Designing a small helical binder for a HEAT repeat protein

A leucine sat at the heart of the site, reached by both contacting helices of the starting 64-residue minibinder. It belonged to the target, a HEAT repeat domain-containing protein from an unclassified Candidatus Margulisiibacteriota bacterium. All structures and outcomes described here were computed, so they are plausible predictions that no measurement has verified.

Target sequence: MDQLLEDLLSNNSNKILKASIELANRGSLAVSSLIELLEQDLSDAKKLIVAGVLANIGEESVEKVINLMKMNNETKLIAALILKDIGKNSVPQLLECLNHESSEVKALTAEILGEINDVRALDKLRELANDSSDEVVIAANEAIKEIEKPFASRVIDSVKYTSQIEKILKNIDK

Starting binder: DEEIKEARRAFLRFAYRYAKLRIRYGEVDSLDAILEAVEIVVDDDPENQEWKEKTEELIERARR

A model of the two together, with the target as the first chain:
């Protein structure tokens, strides 16, 4: 374990990638050590490398990464990235995450669920659309739109969105 | 080796997504650290260089 963590934090591409693969193969046995590294005073570049390993481990990381996301702070966005990258295997535990959480955590979780794009989140997101916090309501409604959006509409919207906004802005000019 | 090639590309995509997320939340102070991580990991493969360039372009645009 200690040698793998040392290699992961090196500046050698091959050592980093070999350690990443071996740590990911260890699965849950590596998760606590990797979370501890993210809680240390590492450079942001090294935190991103460690986060990549947690994402590669997958579902076995989810519980501890959610706990990291709920903590105050510098690690909130990197934890969100890990959960988004893990994808649909994060969804059951993300849905449990929403009980008694701050508006910021609820809104971030809604955004994560929308990007994962799993229909299992729709009922809980509809509950969040009635939250007292405007931030949560906005995030929940955007997530619902993403999940209910058909594939062809997504492709068309991404191409047209930039052109339509530019056209609208030109027409608003006095 | 194929496993290392896949791990490298996955990380470069992961770094690109992180840059997008940081910019979305207005957290632009650490964007250089993302480029530092990309420089450590990237190789000469044209596809991996393309991922690096996308991340660099994204960050450059955000700073304007």

Each candidate was compared with the parent sequence, the best design so far, and its replacements were kept only if it improved on that parent. Below, "position" always refers to the binder, while residues written like L48, that central leucine, belong to the target.

The first candidate changed E to D at position 3, F to K at 11 and R to H at 17. The old residues touched I21, lay against L48 and I49, and formed a salt bridge with D85, respectively. According to the prediction, the binder became far worse at holding the target. Lysine found hydrogen bonds to S20 and the I49 backbone, but these probably could not repay the lost aromatic packing and salt bridge.

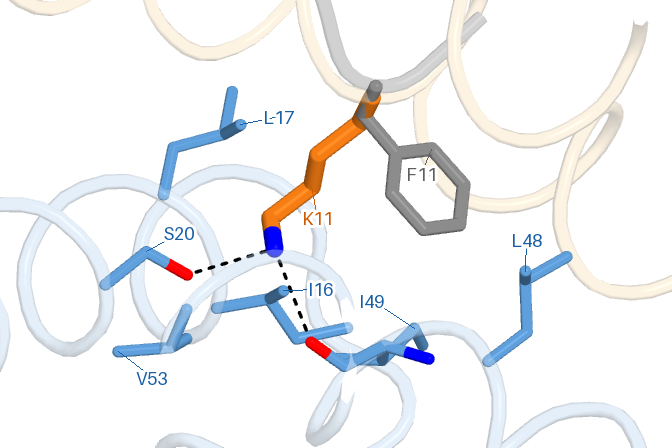
F to K at position 11 near I16, L17, S20, L48 and I49, with the old side chain gray, the new orange and target residues blue. Dashes in these pictures mark polar contacts in a single prediction; the text goes by what most predictions agree on, which may be fewer bonds.

Next came A to W at position 7, A to M at 15 and S to Y at 30, whose original residues touched I21, grazed L48 and met D44. Swapped into the parent, they severely impaired predicted binding. Tryptophan added L17 and S20 and methionine met L48, but position 14 lost L48, suggesting that the bulk disturbed the fit.

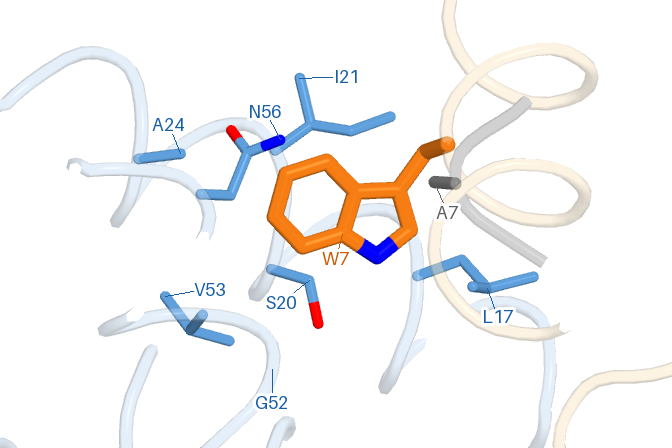
A to W at position 7 near L17, S20 and I21.

Another candidate combined E to Y at position 3 (against I21), F to W at 14 (nestled among L48, A51, G52, A55, L81, I82 and D85) and R to L at 22 (grazing L77). Here, predicted binding got much worse. The binder shifted, and tryptophan hydrogen-bonded to D85 but lost A55, L81 and I82, perhaps fitting the pocket poorly.

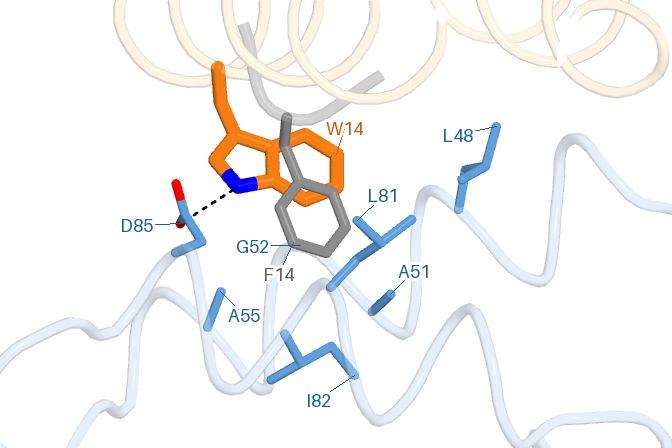
F to W at position 14 near L48, G52, L81 and D85.

F to Y at position 11 (on L48 and I49) was then joined by R to M at 24 (salt-bridged to E111) and I to K at 40 (against N11). The computed affinity came out far lower. The binder could not be placed reliably, so no contacts could explain why.

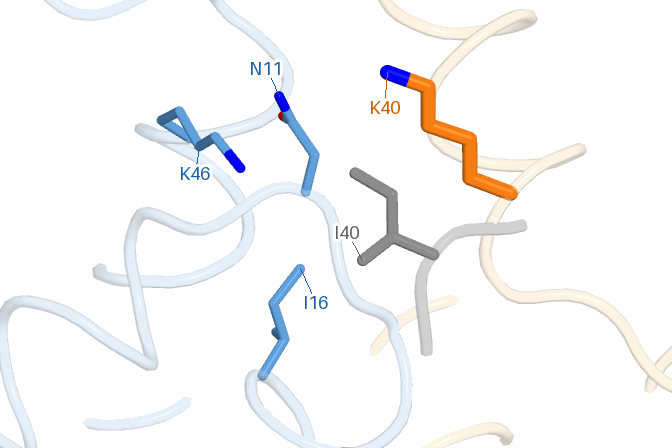
I to K at position 40 near N11, I16 and K46.

The next replacements were F to W at position 11, L to V at 21 and I to M at 40, formerly touching L48 and I49, L77 and L81, and N11. Judged against the parent, they conferred greatly diminished predicted binding. Tryptophan kept both partners and methionine reached K46, but the shorter valine left L77 and only brushed L81, a plausible cost.

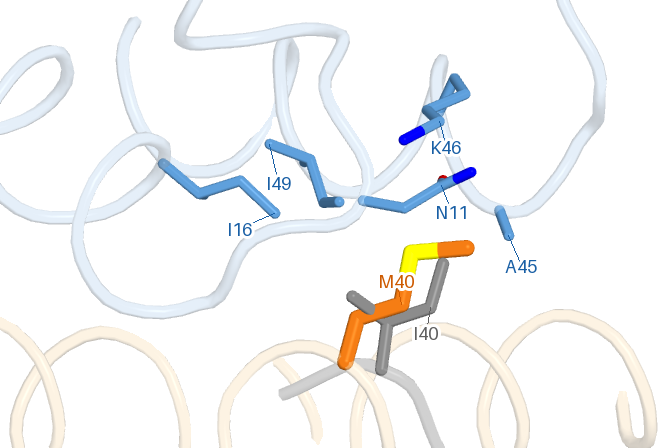
I to M at position 40 near N11, I16 and K46.

A to V at position 7 (on I21) came with R to Q at 24 (paired with E111) and A to T at 37 (on A45). The prediction made this binder much worse at gripping the target. Threonine met L48 and I49 while position 11 lost L48, and neutral glutamine found no lasting partner. Crowding and lost charge may both have contributed.

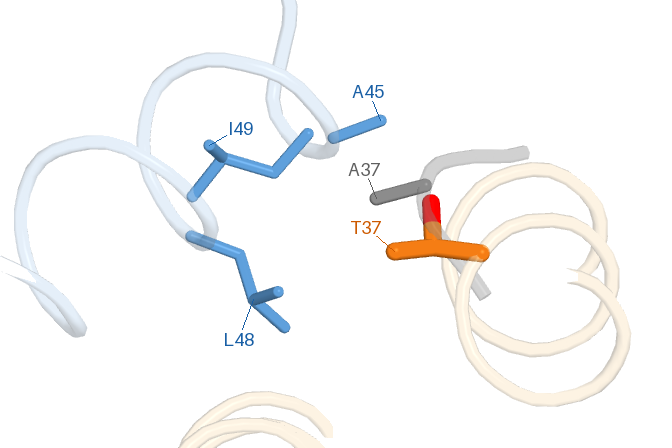
A to T at position 37 near A45, L48 and I49.

Y to F at position 25 altered a residue that touched L77 and L108 and hydrogen-bonded to E111. With it came E to R at 27 (on L77) and I to K at 40 (on N11). Introducing these sharply weakened modelled binding. Lysine hydrogen-bonded to N11, but phenylalanine retained only L77, so the missing hydroxyl may have mattered.

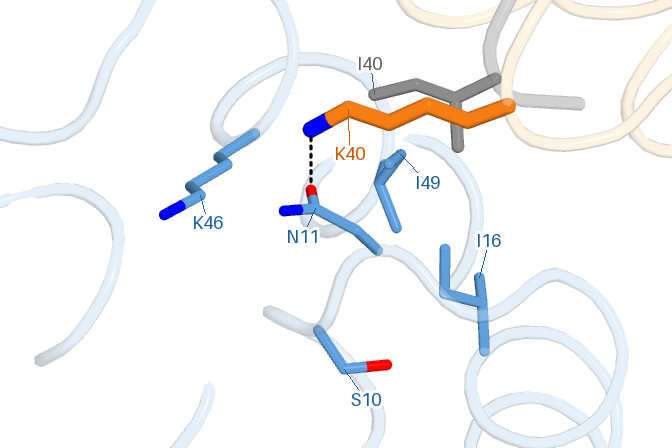
I to K at position 40 near N11, I16 and K46.

Then came E to P at position 3 (on I21), F to D at 11 (on L48 and I49) and I to L at 40 (on N11). For this set, expected binding fell a long way. Leucine kept N11, whereas aspartate only skimmed L17 and S20. A small charged side chain probably covered the hydrophobic patch poorly.

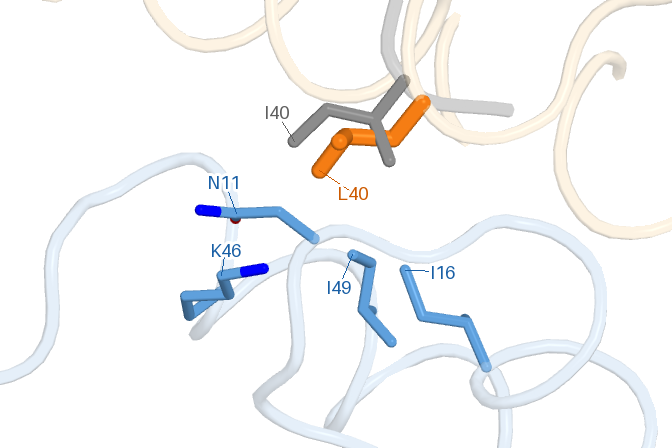
I to L at position 40 near N11, I16 and I49.

The following candidate carried E to L at position 3 (on I21), F to N at 14 (in the pocket between L48 and L81) and A to P at 33 (on D44 and A45). Its predicted affinity registered a steep drop. Asparagine hydrogen-bonded to D85 but vacated the pocket, and proline may have strained the second helix.

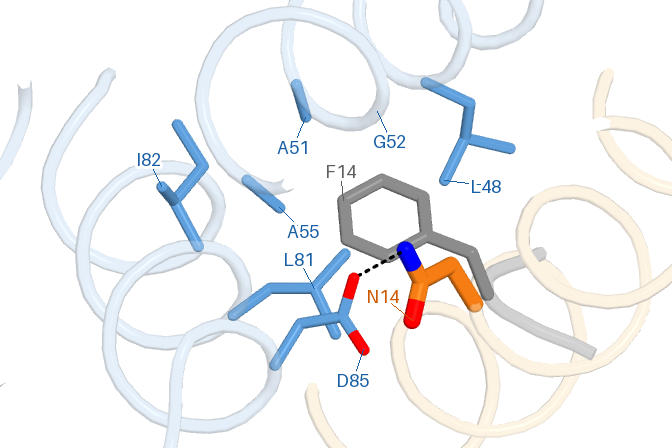
F to N at position 14 near L48, L81 and D85.

R to Y at position 8 replaced a residue touching L17 and hydrogen-bonded to S13 and N14, alongside R to N at 24 (paired with E111) and E to L at 27 (on L77). Relative to the parent, computed binding was greatly reduced. Tyrosine lost S13 and asparagine held nothing steadily, so lost polar contacts were a likely cause.

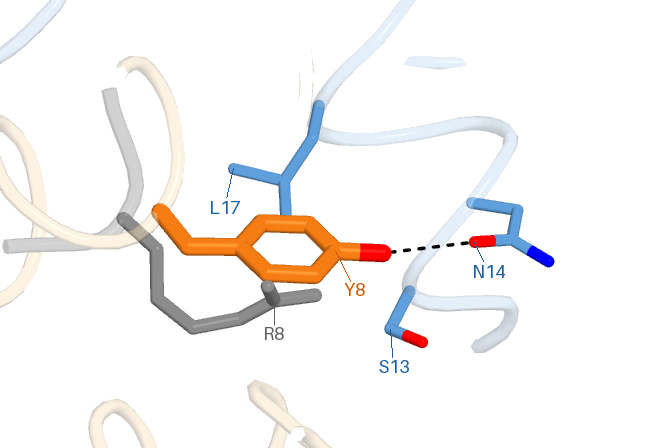
R to Y at position 8 near S13, N14 and L17.

Next were F to A at position 14 (in its pocket), E to Q at 27 (on L77) and S to T at 30 (on D44). The binder was predicted to hold the target far less well. Threonine gained a hydrogen bond to D44, but alanine hardly reached the pocket walls, presumably leaving a cavity.

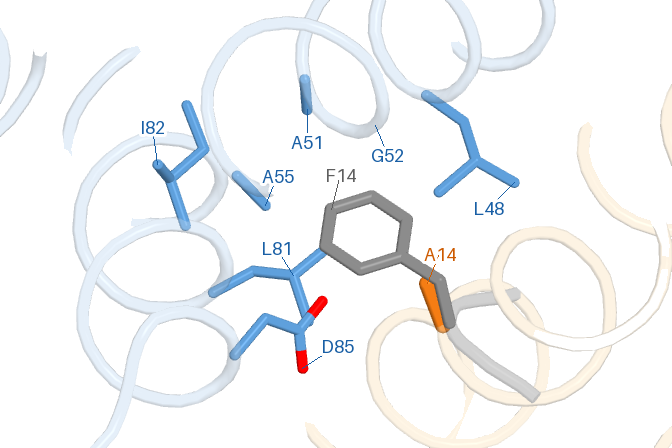
F to A at position 14 near L48, L81 and D85.

R to K at position 24 exchanged a residue that paired with E111 but lay near the like-charged K84. It came with Y to H at 25 (on L77, L108 and E111) and S to V at 30 (on D44). Placed in the parent, these boosted predicted binding, and all three were carried forward. Lysine bridged both E111 and E115 without the close approach to K84, histidine kept L77 and the E111 hydrogen bond, and valine stayed on D44. Better charge pairing was a plausible reason, though no replacement was tested alone.

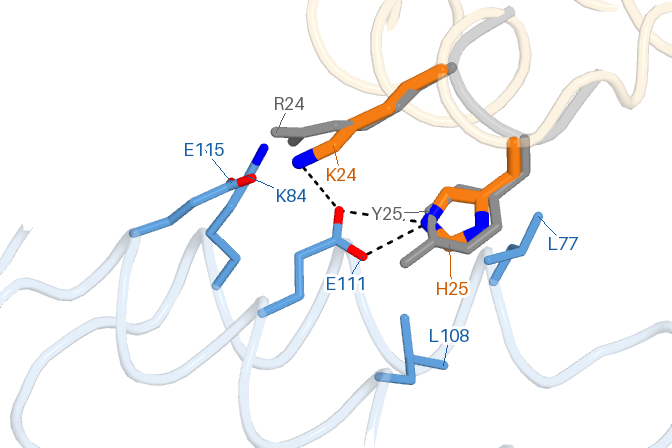
Y to H at position 25 and R to K at 24 near L77, K84, E111 and E115.

This new parent received A to L at position 7 (on I21), Y to F at 18 (on L48, I78 and L81) and L to Y at 21 (on L77 and L81). With these, modelled binding became much worse. Leucine and tyrosine gained neighbors, including N56 and K84 respectively, but position 25 lost L77. The larger side chains may have displaced useful packing.

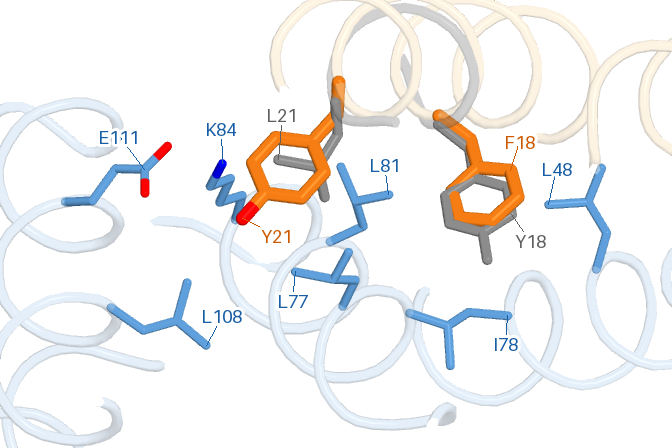
L to Y at position 21 and Y to F at 18 near L48, L77, I78 and L81.

Y to F at position 18 (on L48, I78 and L81) was also tried with A to R at 10 and E to I at 47, neither previously in steady contact. The affinity estimate was far down. Phenylalanine kept the same partners and arginine just grazed N56, so the contacts explained little. Both candidates lacking this hydroxyl fared badly, making its loss a suspect.

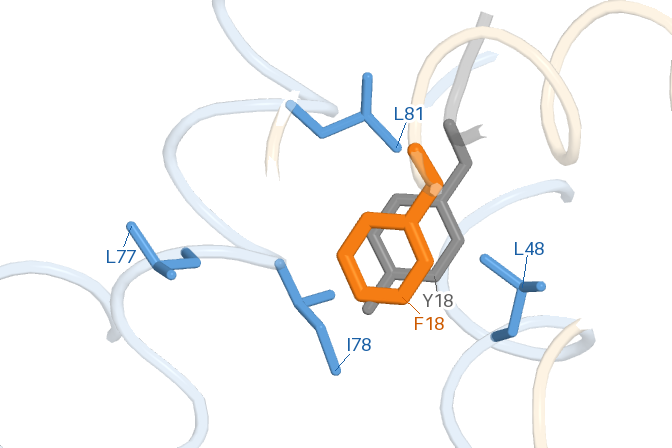
Y to F at position 18 near L48, I78 and L81.

Another candidate had E to P at position 3 (on I21), E to R at 6 (no steady partner) and R to F at 22 (on L77). Set against the parent, it conferred essentially no change in predicted binding and was not kept. Phenylalanine added I78 while proline nearly left I21, so the effects may have been small or offsetting.

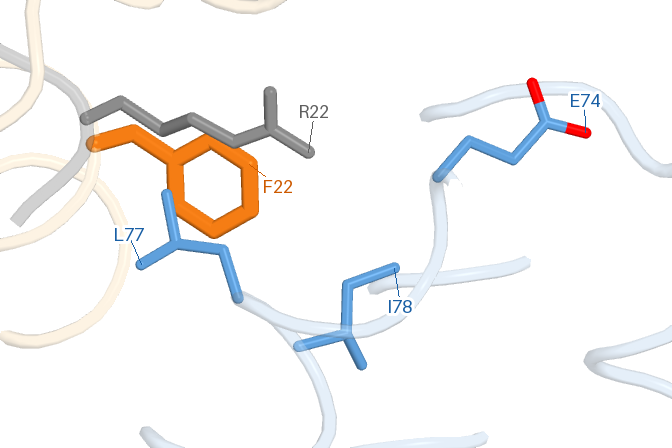
R to F at position 22 near E74, L77 and I78.

R to F at position 22 (on L77) was also combined with E to R at 2 (no steady partner) and A to G at 33 (on D44 and A45). By the prediction, this binder held the target better, and all three were kept. Phenylalanine covered E74, L77 and I78, and the valine at 30 also reached E74. Arginine had no steady contact and glycine only brushed its neighbors. Wider packing may have helped, but this phenylalanine had brought no net gain with other companions and could not take sole credit.

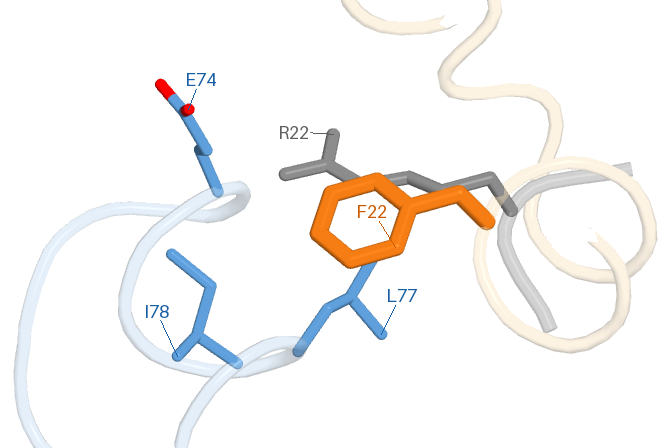
R to F at position 22 beside E74, L77 and I78.

That candidate was the best overall, with a confidently modelled interface and better predicted binding than the start: DREIKEARRAFLRFAYRYAKLFIKHGEVDVLDGILEAVEIVVDDDPENQEWKEKTEELIERARR

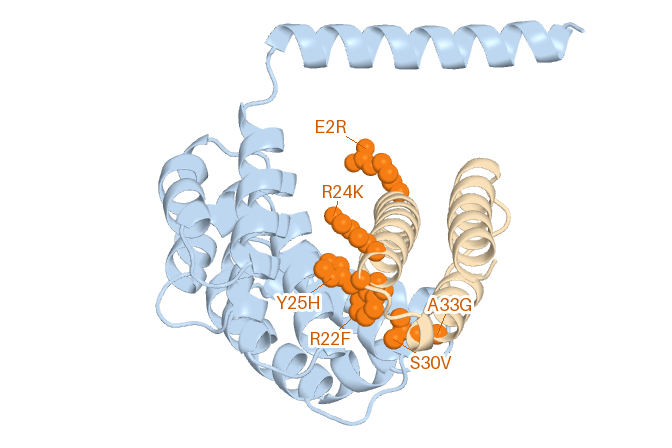
The final complex, with the target pale blue, the binder pale orange and side chains differing from the start as orange spheres.

For this target, the predictions favored a hydrophobic stripe along the binder's first helix: phenylalanine at 11 over L48 and I49, phenylalanine at 14 between L48 and L81, tyrosine at 18, leucine at 21 and, less certainly, phenylalanine at 22. Around it they favored arginine at 8 for S13 and N14, arginine at 17 for D85, lysine at 24 for E111 and E115, and histidine at 25 to hydrogen-bond with E111. On the second helix, the best design had valine at 30, small residues at 33 and 37, and isoleucine at 40. The predictions disfavored replacing either phenylalanine at 11 or 14, even with another aromatic, enlarging the alanine at 7, or neutralizing position 24. Because replacements always came in groups, each preference remained an inference.